The target is a DNA-binding transcriptional regulator of the ArsR family, from the Terrabacteria group; the sequence may be one domain of it. The binder is an 86-residue minibinder.

Target sequence: MREQARKIAELMGQLANENRLLILCALLEKPMTVGELAGTVPGISGPALSQHLQKLRAGQLVQAQKEGQFVRYSIKDERLYALMALLKKEYCGETAL

Starting design: SSSEEILDAAPHFIEGLRLFARHRDAPPDEREALRAAFREFLEKLGAFIDAELSGASPEEIRRAYREFRRAARVFQATVEEIERRN

In silico complex, binder last:
Amino acid sequence: MREQARKIAELMGQLANENRLLILCALLEKPMTVGELAGTVPGISGPALSQHLQKLRAGQLVQAQKEGQFVRYSIKDERLYALMALLKKEYCGETAL
Amino acid sequence: SSSEEILDAAPHFIEGLRLFARHRDAPPDEREALRAAFREFLEKLGAFIDAELSGASPEEIRRAYREFRRAARVFQATVEEIERRN
């Protein structure tokens, strides 16, 4: 129980930020490079975006893969993907998955 | 215990996310109030979680939890006001 509660706390801590929520919503559409995320998630500076991605990666919520000269981010935890898909449904109206 | 507070916070957090998403398109003046209350809600949640994960004293953790719950109530009240007007 205490270990599971700690894992829940770490997840909520990652999600308790508007910018990280927006980044995760974007990655639910498709895996994206940093350039694509910067164009999709308005109002986030390049350095702030990098810091949020580092936090999300350290928390095992997203993963990074090299594709030539670019790095592509994607959702790593499939259970988070299902939770965020539910929230995206509410966020985007009734567009079902 | 702190585990019980974490488990109690989760449903409040999820409900907060749902309420914000449902009303993100409120009129401009109401939208500003909604976003400010939501930001405060997230900030207080983050502070509570940081206190838990850093191993703060039980008194510090309880204080941070109470502040989170207060921010959650302010956010809920903001949503209810928007719903009453629309």

Every structure here is modelled, and every verdict on binding comes from a computed prediction, not a measurement.

The starting design meets the target with its first two helices. Helix 1 lays I6, A9, F13, L17 and A21 along a largely greasy surface: I6 sits on the target's A5, I8 and A9, A9 on M12, F13 on M12 and L15, L17 on L87, and A21 on E90 and Y91. Helix 2 places F38 against E18, L42 over A16, N17 and E18, L45 on A16, I49 on A9, M12 and G13, and L53 by R6 and E10. Its R39 forms a salt bridge with the target's E18. This design is the first parent; each mutant is compared with the parent of the moment.

## Mutant 1: I6F/L42Y

Both replacements put an aromatic ring where an aliphatic side chain was. In the parent, I6 packs against the target's A5, I8 and A9, and L42 covers A16, N17 and E18.

The mutant is predicted to weaken binding sharply, and the parent is kept. The model finds no trustworthy placement for it, so there are no new contacts to read. The larger rings may not fit these spaces, but the pair cannot show which one does the harm.

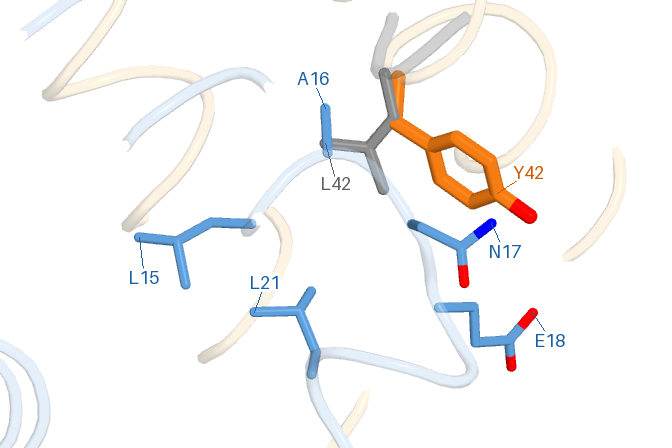
Close-up of L42Y, with the old side chain in gray, the new one in orange and the target's A16, N17 and E18 among the residues in blue. Each close-up shows one of several predicted models, with close polar atoms joined by dashes; the description keeps to bonds found in a majority of the models.

## Mutant 2: S3G/L17V

S3, near the start of helix 1, only brushes the target's R2 and A5. L17, midway along the same helix, packs on L87. One replacement removes a small polar side chain; the other trims a greasy one.

The modelled interaction stays about as strong as before, and the parent is kept. G3 still grazes A5, and V17 still rests on L87. Elsewhere, the binder's I14 reaches L83 and its L53 reaches A9. Valine is probably still greasy enough to serve at position 17.

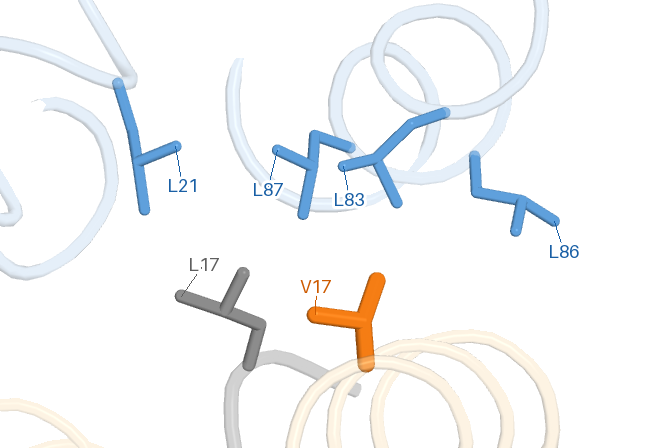
Close-up of L17V beside the target's L21, L83, L86 and L87.

## Mutant 3: F13R

F13 sits mid-helix 1, its ring against the target's M12 and L15. The single replacement puts a long, positively charged side chain there.

The modelled interface deteriorates badly, and the parent is kept. No dependable pose remains. Since this replacement comes alone, the loss belongs to it: a charge probably sits poorly against the nonpolar M12 and L15.

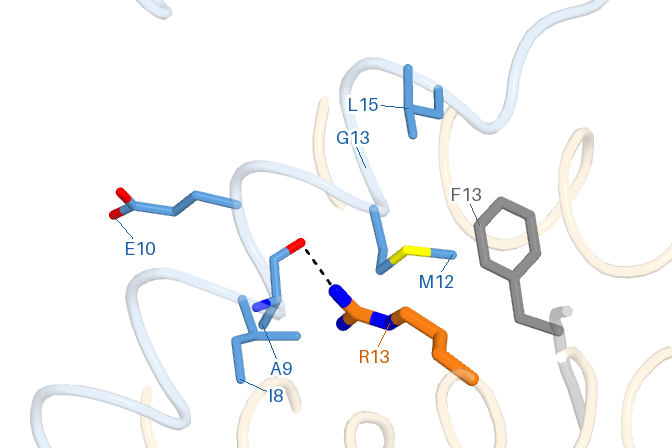
Close-up of F13R near the target's M12 and L15.

## Mutant 4: I14R/A21D

Both replacements bring charge into helix 1. I14 has only a light touch on the target's L83, while A21 packs on E90 and Y91.

Binding is predicted to weaken greatly, so the parent is kept. The model cannot place this mutant with confidence. An aspartate close to the target's E90 would set two negative charges near each other, a likely penalty, though I14R may be as much to blame.

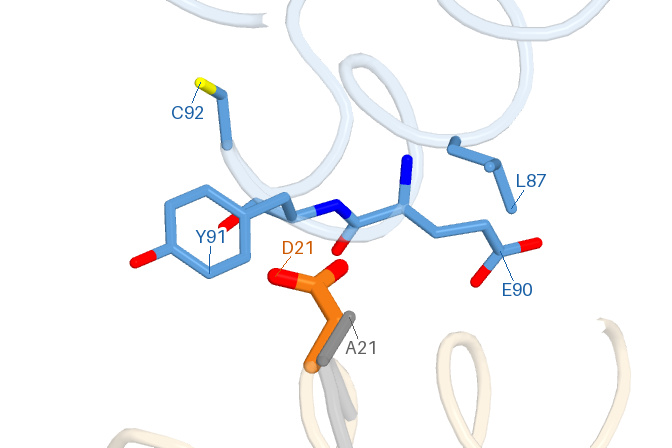
Close-up of A21D, laid onto the parent's pose, near the target's E90 and Y91.

## Mutant 5: I6V/R22K

I6 packs on the target's A5, I8 and A9, and its replacement is slightly smaller but equally greasy. R22, further along helix 1, brushes E90; lysine keeps its positive charge.

The modelled interface improves, and this mutant becomes the parent, carrying both replacements forward. V6 holds A5 and A9 but gives up I8, K22 still grazes E90, and the binder's L53 now packs on A9. A trimmer side chain at position 6 may let the helices settle closer, although the two replacements are not separated.

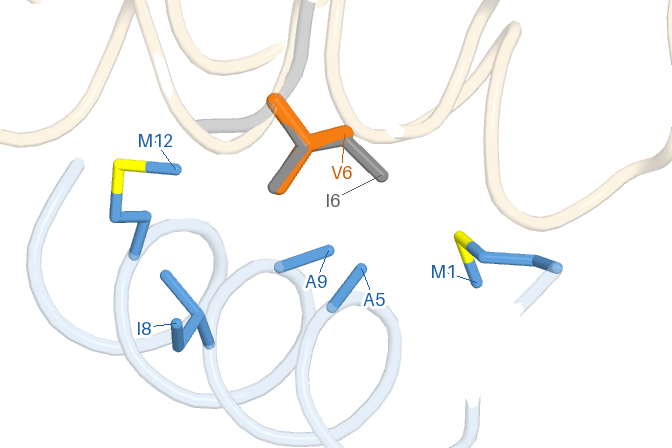
Close-up of I6V over the target's A5, I8 and A9.

## Mutant 6: R35L/F38L

These replacements fall near the start of helix 2. In the parent, R35 forms a salt bridge with the target's E18, and F38 packs on L21.

The modelled interaction becomes far weaker, and the parent is kept. No reliable pose survives. Leucine has no charge with which to answer E18, which probably contributes; how much the lost ring of F38 adds is unknown.

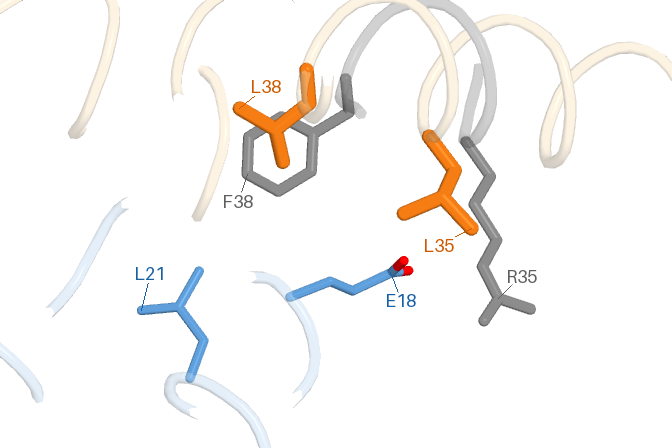
Close-up of R35L/F38L, laid onto the parent's pose, near the target's E18 and L21.

## Mutant 7: A10V/L45F

A10, in helix 1, lightly touches the target's I8 and M12. L45, in helix 2, packs on M12 and A16. Both replacements add bulk.

Binding is predicted to weaken, and the parent is kept. V10 and F45 both pack on M12, but F45 leaves A16, which the binder's F13 picks up instead. V6 loses A5 and I49 loses M12. The added bulk seems to disturb neighbouring contacts, with no way to divide the effect between the two.

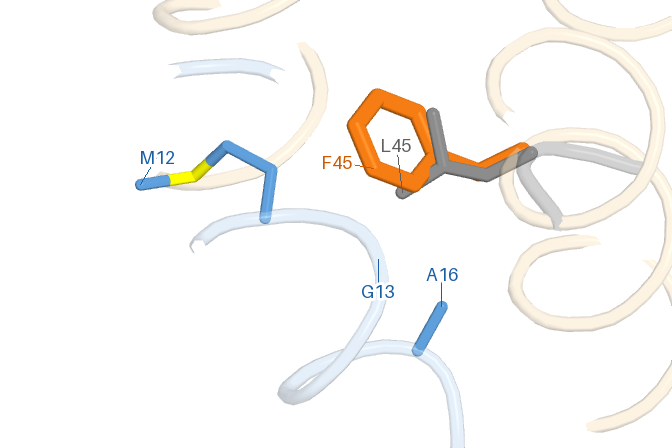
Close-up of L45F near the target's M12, G13 and A16.

## Mutant 8: R24Y/I49T

R24 lies in the loop after helix 1, where it packs on the target's Y91 and E94 and forms a salt bridge with E94. I49, in helix 2, packs on A9, M12 and G13. The replacements trade a charge for an aromatic ring and a greasy side chain for a smaller, partly polar one.

The modelled interaction gets stronger, and this mutant becomes the parent with both replacements. T49 keeps all three of its predecessor's contacts, while Y24 shows no lasting contact at all. With a salt bridge gone and nothing gained, the contacts do not explain the improvement.

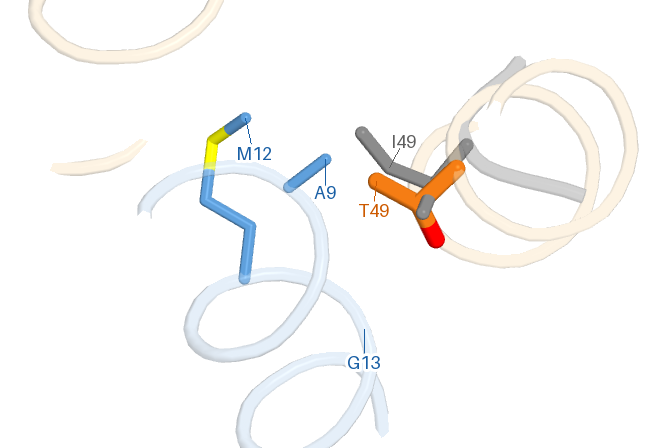
Close-up of I49T against the target's A9, M12 and G13.

## Mutant 9: L17A

L17 now packs on the target's L21 and L87. Alanine, the only replacement here, cuts it back to a stub.

The modelled interface deteriorates, and the parent is kept. A17 still meets L87 but no longer reaches L21. The loss of greasy surface is the likely cause, and it fits with the milder cut to valine in S3G/L17V being tolerated.

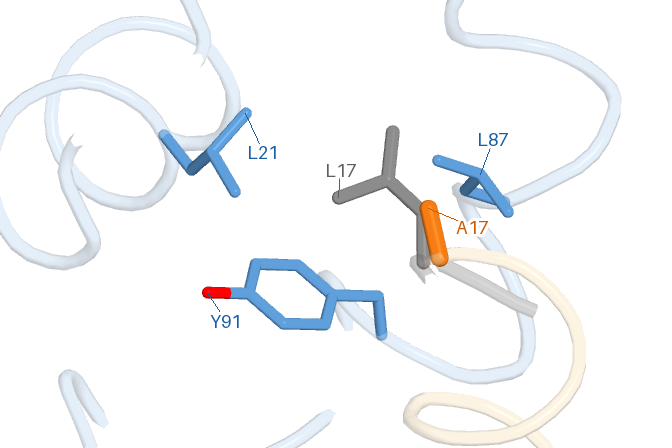
Close-up of L17A near the target's L21, L87 and Y91.

## Mutant 10: A21L/L42V

A21 packs on the target's Y91, towards the end of helix 1. L42, in helix 2, spans A16, N17 and E18. One replacement enlarges a side chain, and the other shortens one.

The mutant is predicted to bind much more weakly, so the parent is kept. L21 makes only passing contact with C25, M84 and L87, and V42 keeps A16 alone. The binder's K22 gains Y91 and its Y24 gains L22. Valine's shorter reach may explain the contacts lost at position 42, but the share of each replacement stays open.

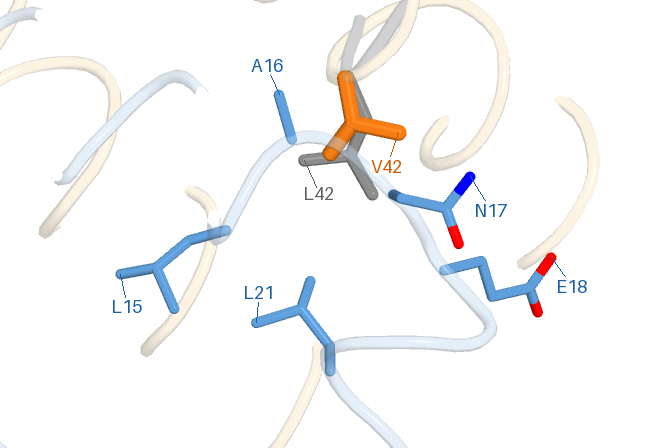
Close-up of L42V near the target's A16, N17 and E18.

## Mutant 11: L19A/Y24L

L19, on helix 1, has no steady contact with the target, and neither does Y24 in the loop.

The predicted strength is essentially unchanged, and the parent is kept. A19 remains without a contact, L24 packs on E90 and Y91, and the binder's R18 reaches L86. More contacts do not translate into a better prediction here, and the model gives no clear reason.

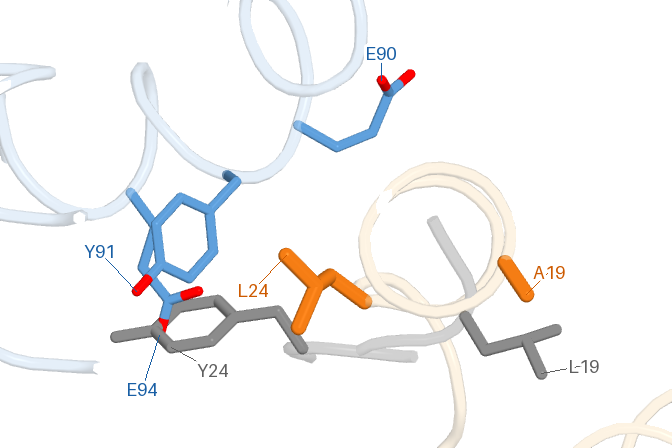
Close-up of Y24L and L19A, with the target's E90, Y91 and E94.

## Mutant 12: A21F

The small A21, resting on the target's Y91, gives way to a large aromatic side chain, with no other replacement.

The modelled interface comes out level with the parent, which is kept. F21 packs on both L87 and Y91, and K22 now packs on E90, but R39 loses its salt bridge with E18. The gains and the loss may roughly cancel.

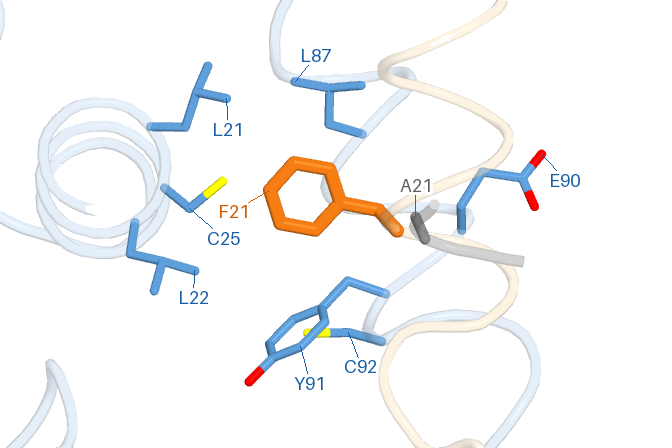
Close-up of A21F near the target's L87 and Y91.

## Mutant 13: A21G

The same alanine, still on the target's Y91, is now stripped of its side chain altogether.

The modelled interaction gets stronger, and this mutant becomes the parent, carrying A21G forward. G21 merely skims L86, L87 and K88, while the binder's L17 adds a contact with L86. Losing bulk may let helix 1 sit better here, but as phenylalanine is also tolerated, size alone does not settle the matter.

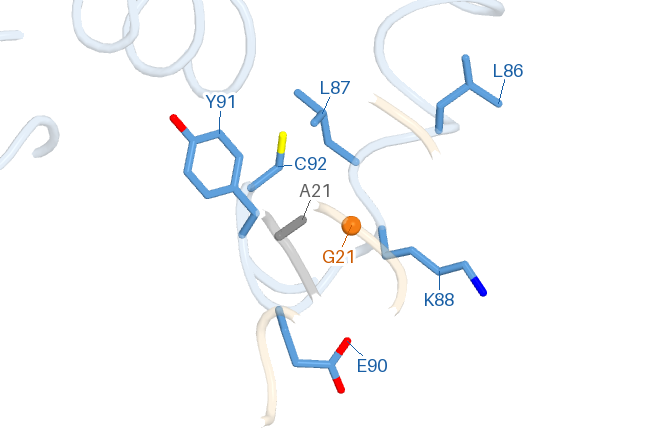
Close-up of A21G near the target's L86, L87, K88 and Y91.

## Mutant 14: L42Y/E52R

L42 again covers the target's A16, N17 and E18. E52, late in helix 2, lightly touches A9, and its replacement reverses the charge.

Binding is predicted to weaken severely, and the parent is kept. The model gives no pose worth trusting. Tyrosine at position 42 now appears in two failed pairs, which makes its bulk and polarity suspect without proving the point.

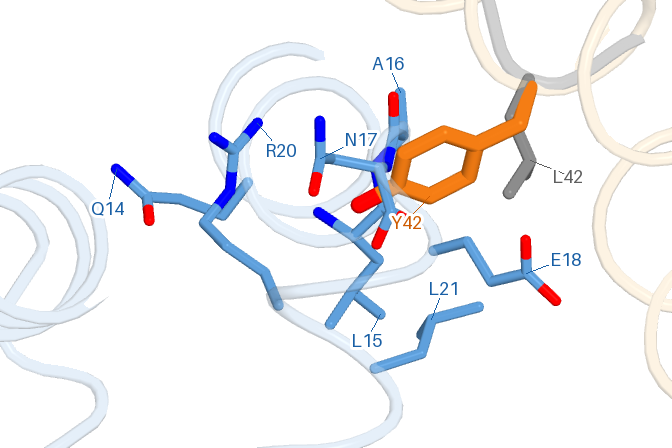
Close-up of L42Y, laid onto the parent's pose, near the target's A16, N17 and E18.

## Mutant 15: S3W/E52I

S3 brushes the target's R2 and A5, and E52 brushes A9. Both replacements are larger or greasier than what they replace.

The modelled interaction barely moves, and the parent is kept. W3 packs on R2, A5 and R6, I52 has no steady contact, and Y24 picks up E94. The broad tryptophan gains surface at the edge, yet the prediction does not reward it.

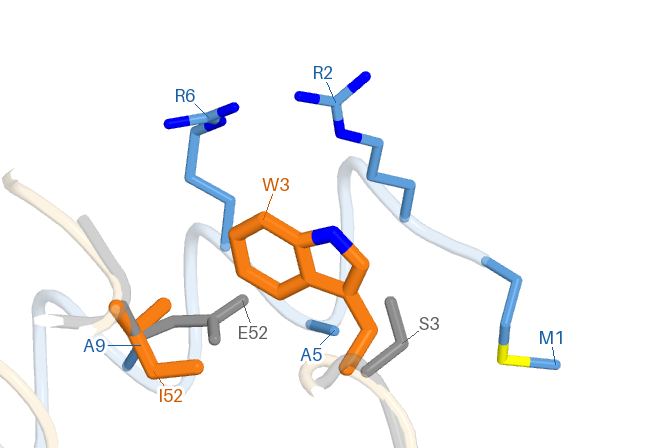
Close-up of S3W and E52I near the target's R2, A5 and R6.

## Mutant 16: F20V/L53H

F20, in helix 1, packs on the target's Y91. L53, late in helix 2, packs on A9 and E10.

The modelled interface deteriorates drastically, and the parent is kept. No confident arrangement is found. Valine gives up an aromatic ring and histidine gives up greasy character, so either could plausibly hurt; the pair does not say which.

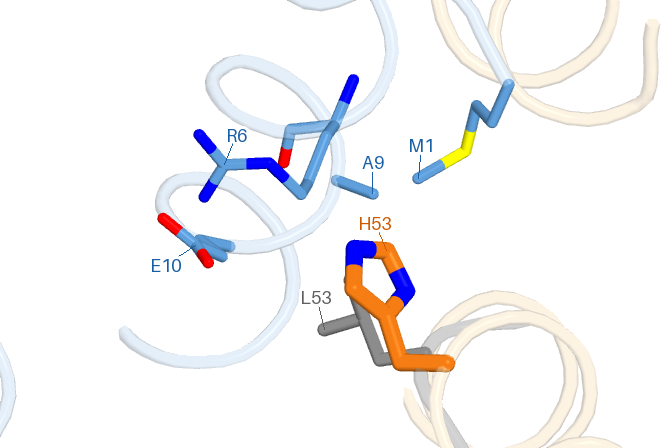
Close-up of L53H, laid onto the parent's pose, near the target's A9 and E10.

## Mutant 17: E43S

E43 lies on helix 2 without any steady contact with the target. Serine removes its negative charge.

The prediction stays about where it was, and the parent is kept. S43 has no steady contact either, which is probably why so little changes.

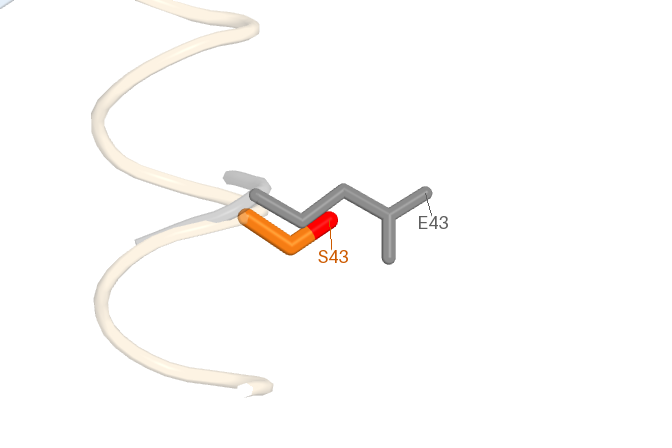
Close-up of E43S, with no target residue near enough to be drawn.

## Mutant 18: L7I/L45P

L7, in helix 1, packs on the target's A5. L45, in the middle of helix 2, packs on M12 and A16.

The mutant is predicted to weaken binding heavily, and the parent is kept. No credible pose emerges. Proline tends to break helices, so L45P is the likelier culprit, though L7I is not cleared.

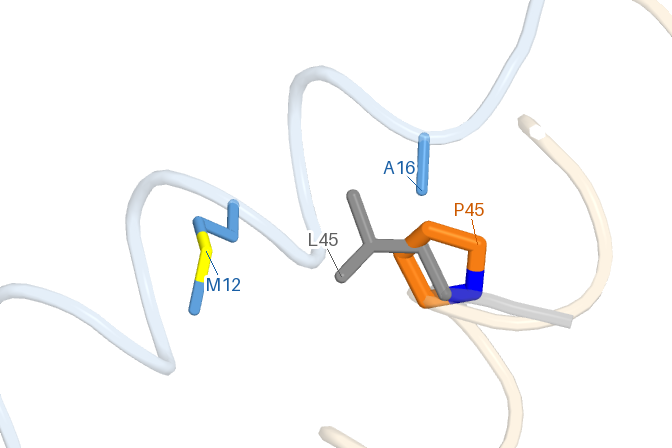
Close-up of L45P, laid onto the parent's pose, near the target's M12 and A16.

## The final design

The best design overall is the mutant that introduces A21G, which also carries I6V, R22K, R24Y and I49T. It is predicted to bind far more strongly than the starting design, with a confidently modelled interface.

Final design: SSSEEVLDAAPHFIEGLRLFGKHYDAPPDEREALRAAFREFLEKLGAFTDAELSGASPEEIRRAYREFRRAARVFQATVEEIERRN

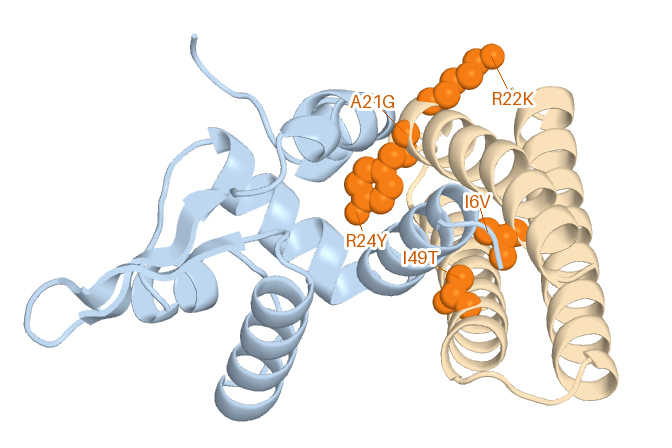
The whole final complex, with the target in pale blue, the binder in pale orange and the side chains that differ from the start as orange spheres.

## What this target wants from a binder

The predictions favor two helices that present a greasy face to the target, with positive charge at one edge. On helix 1, V6, L7, A9, F13, L17 and F20 run from the target's A5 to its Y91. Position 13 wants its aromatic ring and does not accept arginine. Position 17 wants a greasy side chain of some length: valine passes in a pair, and alanine alone costs strength. At position 6, valine appears in an improved pair and phenylalanine in a failed one.

Position 21 is less simple. Glycine is best, phenylalanine is neutral, and leucine and aspartate appear only in failed pairs.

On helix 2, L42, L45, T49 and L53 cover the target's A16 to E18, its M12 and G13, and its A9 and E10. Leucine looks the safest choice at 42, 45 and 53, since every alternative tried there falls in a weaker pair. Threonine serves at 49, where it keeps isoleucine's contacts. R35 and R39 face E18, so positive charge suits that corner, and F38 adds a ring against L21.

What to avoid is charge in the greasy centre, proline within helix 2, and extra bulk where the helices already sit close. Added contacts at the edge, as with W3 or L24, are not a reliable route to stronger predicted binding. Where replacements came in pairs, these lessons remain provisional.